The binder lies along a long, helical face of its target, an XLR/SYCP3/FAM9 domain-containing protein from Neotominae rodents. Leucines, valines, methionines and aromatic rings make much of this surface greasy, with glutamines and charged side chains in between. The binder, an 88-residue miniprotein, covers it with two helices.

Target sequence: MGLHPEREPFMIHNMQTPGAGDPTEPSDTVIRDAESEQSNMFKEQRKFIHQSLILQKRKMEDFKSLCEQYLEKVVLLRDSRRNSVAEELRHLIATLEIKLLMVSHQQESAAAQQSLLDLLFS

Starting binder: EKEEVEYIEKFADDKKANFDKFKKNTDEGIAAYVEESNLSDEEREGVDAFVKELNISYAMFEDIFDTMYKIIPVLKRTVKIEEEDEAQ

The two are predicted to dock like this:
């Protein structure tokens, strides 16, 4: 499942000596290879940040879903309980419902912020 | 009935513990990344704005967990009342 793929911890790809033939001045190919390798490294770093942000959003959605499951179980118990306790549960259940709606609204705001961050790190 | 309330309480405890661990790991991971990265001012501002939204979400979930924990003793009172009625 993990949306956070494991990164290669040993990225020693740049230690091959590219100028095996001519040490005095790097060729255009060697310069382009070094620039391409640097660009790939920055791209991988940004991909890791992006995937970390997606994981955060997914985890928050998972927690919201778990809280909704809790609410469902409590509602079923409320329906089977005596009247005096049912009133106290009804108030607390209504409170929890409102707070879950607020989380849904916050998730929309967080998604907008994540999109801005994605553009910044692209 | 009694087993259902015990399940619900354990569910809340397990999910709160998972949330606390997630928050701690996330806060530490972001802080370490920012410290070790040479982020531009614009990049740092973007991360800070994201962290601000994340902290708002954390506070909302902590408030939700507080409410879940207020429900548990009310459910336990119903179990005690039912046990007294059966023991008559």

All structures and effects here come from computation, not experiment. Each design is compared with the baseline, the best binder so far, and mutations always refer to the binder.

## Design 1: Glu1Met + Asn18Tyr

The Glu1Met + Asn18Tyr variant is predicted to bind far more strongly than the starting sequence. Asn18 only grazes the target's Phe63, whereas tyrosine packs against that ring and hydrogen-bonds to the target's Lys59. Met1 trades a salt bridge with the target's Arg81 for packing against it. Tyrosine's mix of ring and hydroxyl plausibly suits its site, but neither mutation is tested alone. Both enter the baseline.

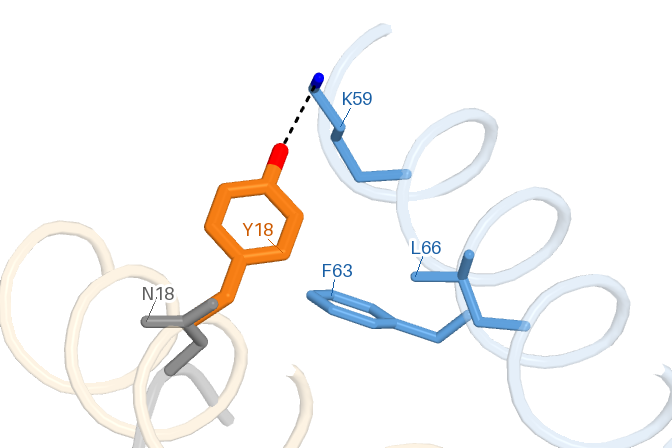
Asn18Tyr beside the target's Lys59, Phe63 and Leu66, with the old side chain gray, the new one orange and target residues blue. Each close-up shows one of several predicted models, with close polar atoms joined by dashes; a bond that most other predictions lack is treated as absent in the text.

## Design 2: Ala49Val + Phe65Leu

Carrying Ala49Val + Phe65Leu, the binder is expected to be much weaker than the baseline. Beforehand, Ala49 rests against the target's Gln113 and Phe65 brushes its Cys67. Afterwards the complex cannot be modelled with confidence, so contacts cannot explain the loss. The pair is dropped.

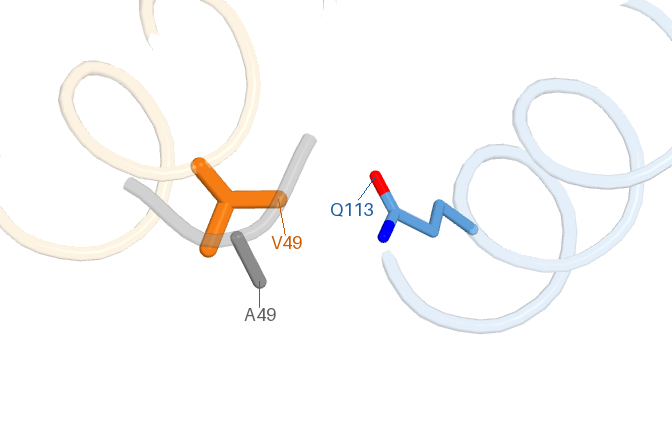
Ala49Val near the target's Gln113.

## Design 3: Thr78Asn

Thr78Asn is a predicted gain for binding. Threonine makes only glancing contact with the target's Asn83 and Val85. Asparagine packs against Val85 and hydrogen-bonds to the backbone of the target's Ser84, probably because its amide reaches farther than threonine's hydroxyl. It joins the baseline.

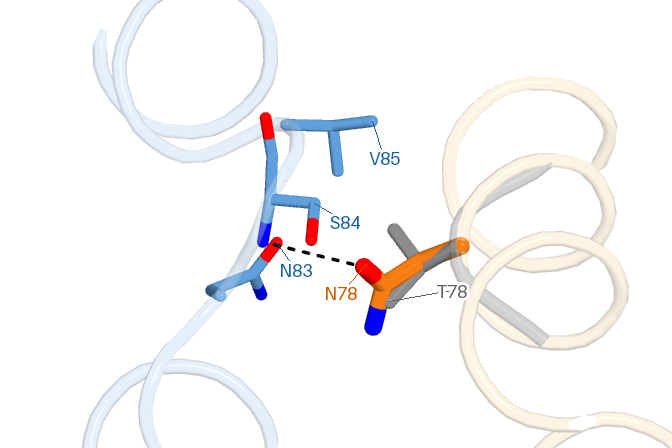
Thr78Asn with the target's Asn83, Ser84 and Val85.

## Design 4: Phe19Leu + Phe22Trp + Glu43Met

The computed effect of Phe19Leu + Phe22Trp + Glu43Met on affinity is strongly detrimental. Leu19 still meets the target's Phe63, but Trp22 loses phenylalanine's contact with the target's Gln56, and Met43 gives up a salt bridge to its Arg46. Added bulk or the missing charge could be responsible. None of these is kept.

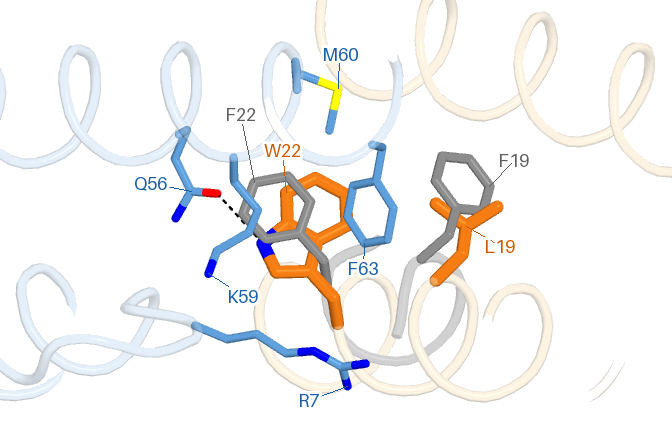
Phe22Trp and Phe19Leu with the target's Arg7, Gln56, Lys59, Met60 and Phe63.

## Design 5: Phe11Ser + Lys15Gln + Phe50Tyr

Phe11Ser + Lys15Gln + Phe50Tyr seems to help predicted binding. The binder shifts on the target. Ser11 gives up phenylalanine's packing around the target's Tyr70, while position 15 leaves the target's Leu66 and, as glutamine, hydrogen-bonds to its Gln56 and the backbone of Lys59. Position 50 keeps the target's Leu117 but exchanges neighbors such as Leu53 for Arg46 and Ile49.

The binder's Glu4 also gains a salt bridge to the target's Lys73. The benefit may lie in this whole rearrangement, and all three mutations pass into the baseline.

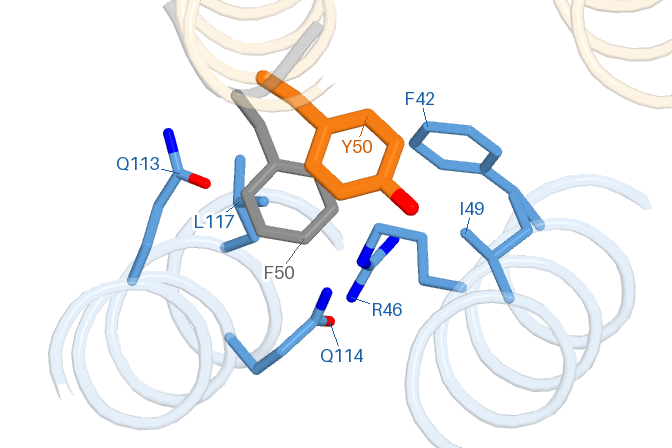
Phe50Tyr with the target's Phe42, Arg46, Ile49, Gln113, Gln114 and Leu117, the old binder overlaid on the new pose.

## Design 6: Phe61Gln

Set against the baseline, the Phe61Gln variant is predicted to bind about equally well. Phenylalanine packs among the target's Leu53, Gln56, Lys57, Met60 and Val103. Glutamine keeps Met60 and hydrogen-bonds to Gln56, which may offset the lost packing. Phe61 stays.

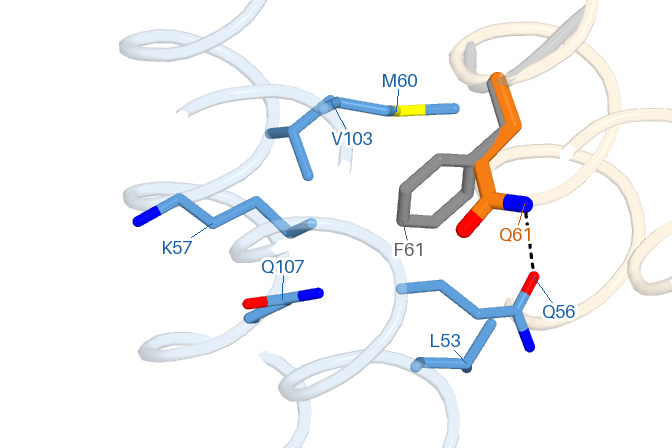
Phe61Gln among the target's Leu53, Gln56, Lys57, Met60, Val103 and Gln107.

## Design 7: Phe22Trp

With Phe22Trp alone, the modelled binder is far weaker than the baseline. Phe22 now sits against the target's Ile49, Ser52 and Leu53. Tryptophan lands instead on Gln56, Lys59, Met60 and Phe63, as the binder slides toward its earlier position and its Glu4 loses the salt bridge. The larger ring apparently fits poorly, which may also have contributed in design 4. It is discarded.

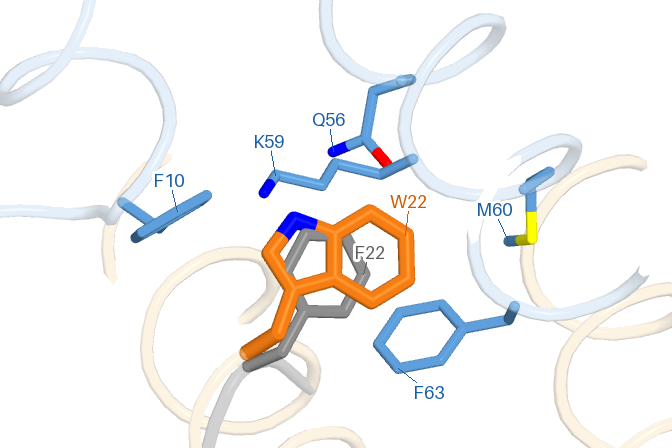
Phe22Trp with the target's Phe10, Gln56, Lys59, Met60 and Phe63, the old binder overlaid on the new pose.

## Design 8: Tyr18Phe + Tyr33Trp + Phe61Leu

Tyr18Phe + Tyr33Trp + Phe61Leu is computed to be binding-neutral. Since the shift, position 18 hardly reaches the target, so its hydroxyl may no longer matter. Trp33 retains tyrosine's packing against the target's Phe42 and Phe121 and adds hydrogen bonding to its Gln38. The smaller Leu61 holds only the target's Met60 and Val103. The baseline stands.

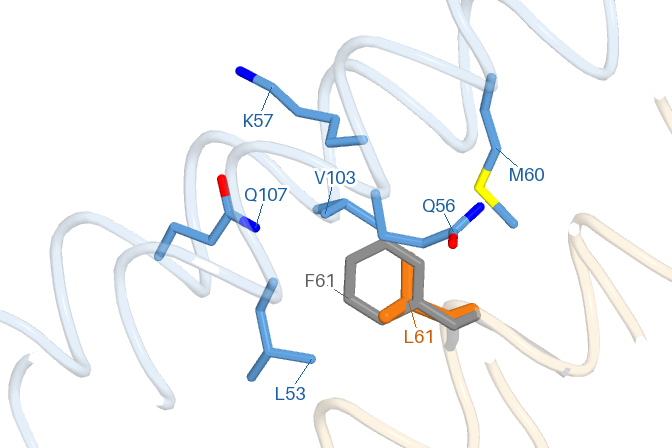
Phe61Leu among the target's Leu53, Gln56, Lys57, Met60, Val103 and Gln107.

## Design 9: Glu4Gln + Ser11Tyr + Pro73Ala

No effect on affinity is expected from Glu4Gln + Ser11Tyr + Pro73Ala. Gln4 still packs against the target's Tyr70 and replaces the Lys73 salt bridge with a hydrogen bond, suggesting that the charge is optional. Tyr11 reaches the target's Asp62, Phe63 and Leu66, far more than serine does, without a net benefit. Binder position 73 has no lasting contact either way. Nothing carries forward.

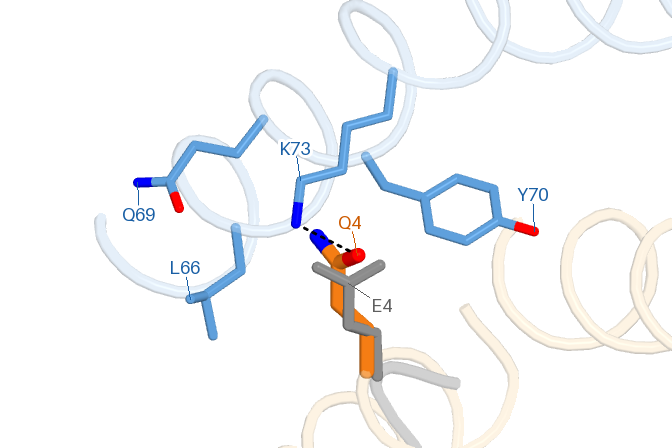
Glu4Gln near the target's Leu66, Gln69, Tyr70 and Lys73.

## Design 10: Glu4Asn + Glu36Tyr + Ile81Lys

Glu4Asn + Glu36Tyr + Ile81Lys appears to hurt predicted binding. The pose moves, and Asn4 leaves the target's Tyr70 and Lys73 for Leu77. Tyr36 loses a faint contact with the target's Gln38, and Lys81 abandons isoleucine's packing against the target's Arg81 and Arg82. Asparagine may be too short, or lysine may be repelled by the arginines. The set is dropped.

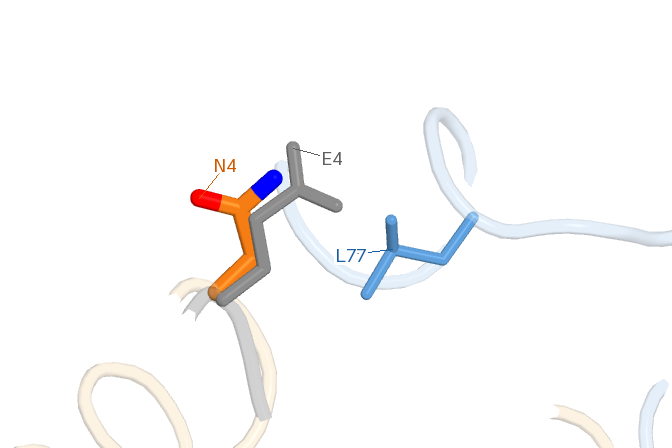
Glu4Asn beside the target's Leu77, the old binder overlaid on the new pose.

## Design 11: Tyr33Pro

The Tyr33Pro variant is modelled as roughly equivalent to the baseline. Proline loses tyrosine's packing with the target's Gln38, Phe42 and Phe121, while the backbone of the binder's Gly29 gains a hydrogen bond to the target's Gln45. Proline also tends to disrupt helices, so the tolerance is surprising and suggests that this ring contributes little. Tyr33 remains.

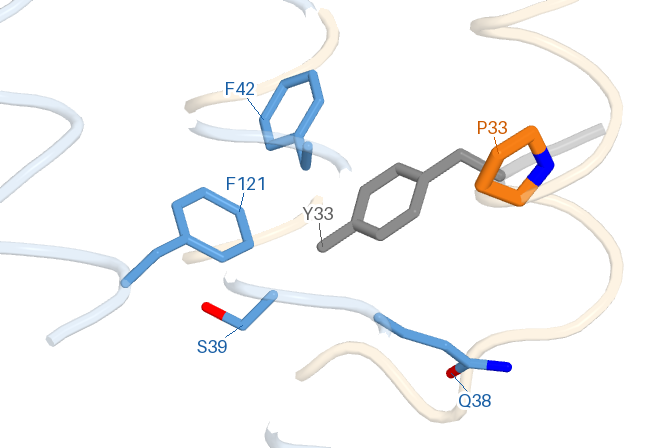
Tyr33Pro near the target's Gln38, Ser39, Phe42 and Phe121.

## Design 12: Phe22Met + Ile81Asp

Carrying Phe22Met + Ile81Asp, the binder is expected to be no different from the baseline. Met22 lets go of the target's Ile49 but keeps Ser52 and Leu53, so a flexible chain seems to fit where tryptophan does not. Asp81 merely skims the target's Arg82, forming no salt bridge to replace isoleucine's packing. Neither is adopted.

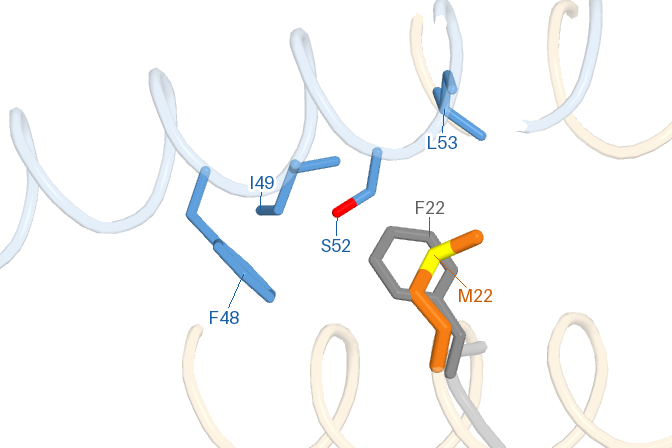
Phe22Met against the target's Phe48, Ile49, Ser52 and Leu53.

## Design 13: Ile56Leu + Met68Val + Ile81Val

Ile56Leu + Met68Val + Ile81Val is neutral for predicted binding. Leu56 packs more fully against the target's Gln106. The shorter Val68 keeps the target's Phe63 but loses Met60, and Val81 keeps its Arg82 but loses Arg81. Small gains and losses may cancel, and the baseline is unchanged.

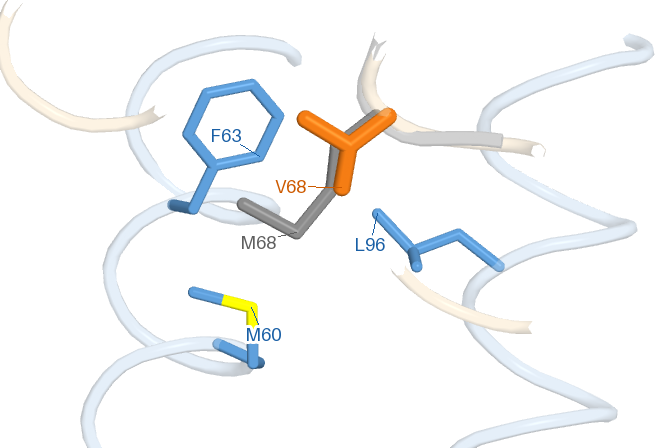
Met68Val with the target's Met60, Phe63 and Leu96.

## Design 14: Tyr33Ser + Phe61Met + Ile64Val

The expected effect of Tyr33Ser + Phe61Met + Ile64Val on affinity is negligible. Ser33 loses the target's Phe121 but hydrogen-bonds to its Gln45. Met61 preserves most of phenylalanine's contacts, and Val64, like isoleucine, meets the target's Met60, Lys99 and Leu100. The central hydrophobic packing seems to survive the trimming, but the mutations are not kept.

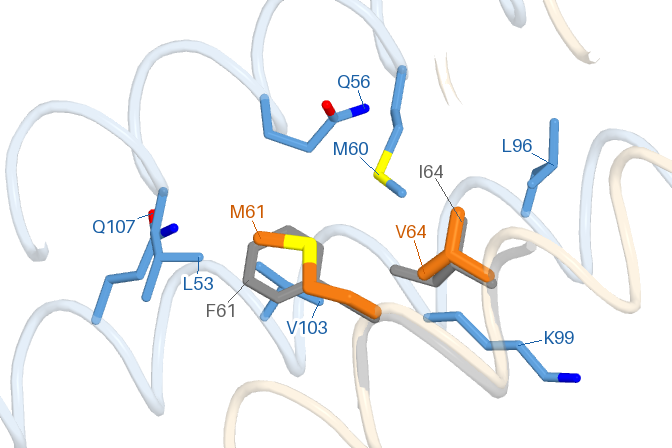
Phe61Met and Ile64Val among the target's Leu53, Gln56, Met60, Leu96, Lys99, Val103 and Gln107.

## Design 15: Ile8Met + Ile56Gln

Ile8Met + Ile56Gln seems not to matter for computed binding. Met8 keeps isoleucine's contacts with the target's Phe63 and Leu66 and extends to Cys67, so either greasy chain appears to serve. Position 56 loses only a slight touch on the target's Gln106. The baseline holds.

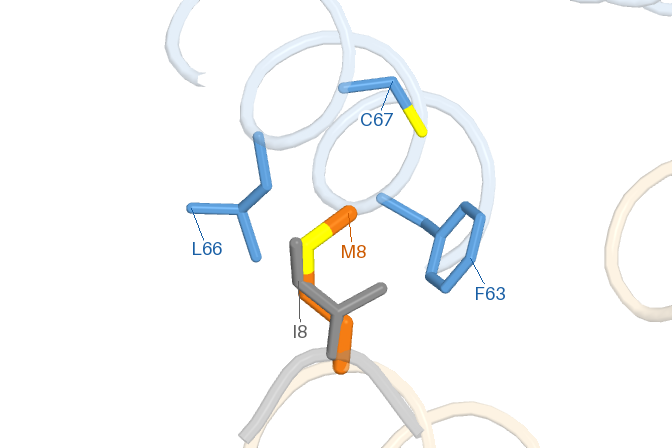
Ile8Met against the target's Phe63, Leu66 and Cys67.

## Design 16: Ile30Leu + Ile81Val

The Ile30Leu + Ile81Val variant is predicted to match the baseline. Position 30 goes from brushing the target's Ile49 to packing against its Phe42, while Val81 draws back from the target's Arg81 and Arg82. The exchange may simply be even, and neither mutation is retained.

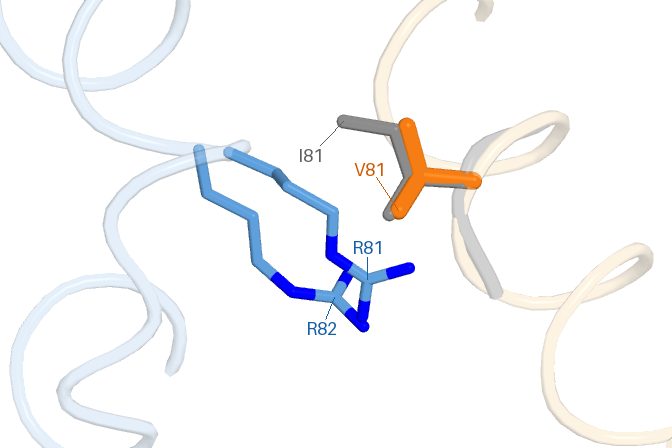
Ile81Val beside the target's Arg81 and Arg82.

## What the target wants

The best binder is design 5, carrying Glu1Met + Phe11Ser + Lys15Gln + Asn18Tyr + Phe50Tyr + Thr78Asn. It has a confidently modelled interface and is predicted to bind far better than the start.

Final binder: MKEEVEYIEKSADDQKAYFDKFKKNTDEGIAAYVEESNLSDEEREGVDAYVKELNISYAMFEDIFDTMYKIIPVLKRNVKIEEEDEAQ

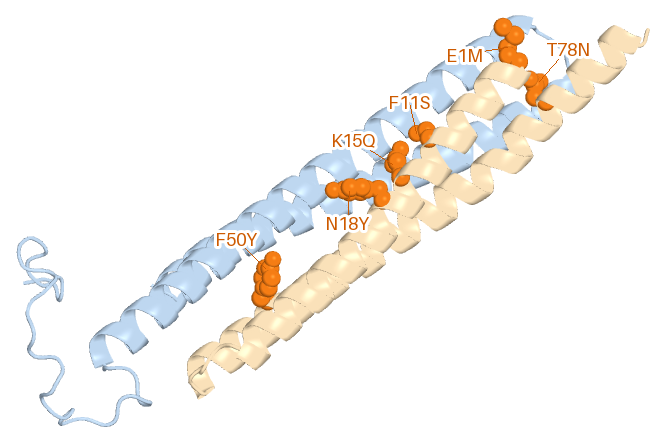
The final complex, with the target pale blue, the binder pale orange and side chains that differ from the start as orange spheres.

The predictions favor a long hydrophobic seam. Binder residues Ile8, Met68 and Ile72 cover the target's Phe63, while Met60, Ile64, Ile71, Val74 and Leu75 follow its nonpolar stretch from Val85 to Val103. Several of these are never varied, so their importance is inferred from contacts. Binder position 22 suits phenylalanine or methionine against the target's Leu53.

Along that seam, the predictions favor polar side chains that reach a partner. Asn78 is the only gain isolated to one mutation, and in the final pose it hydrogen-bonds to the target's Tyr70 and Arg82. Glutamate or glutamine at binder position 4 engages the target's Lys73. Gln15, which bonds to the target's Gln56, is favored as a set with Ser11 and Tyr50. Binder positions 33, 56 and 61 are forgiving.

The clearest thing to avoid is tryptophan at position 22. The predictions also disfavor Ala49Val + Phe65Leu and Glu4Asn + Glu36Tyr + Ile81Lys, though neither loss can be pinned on a single mutation.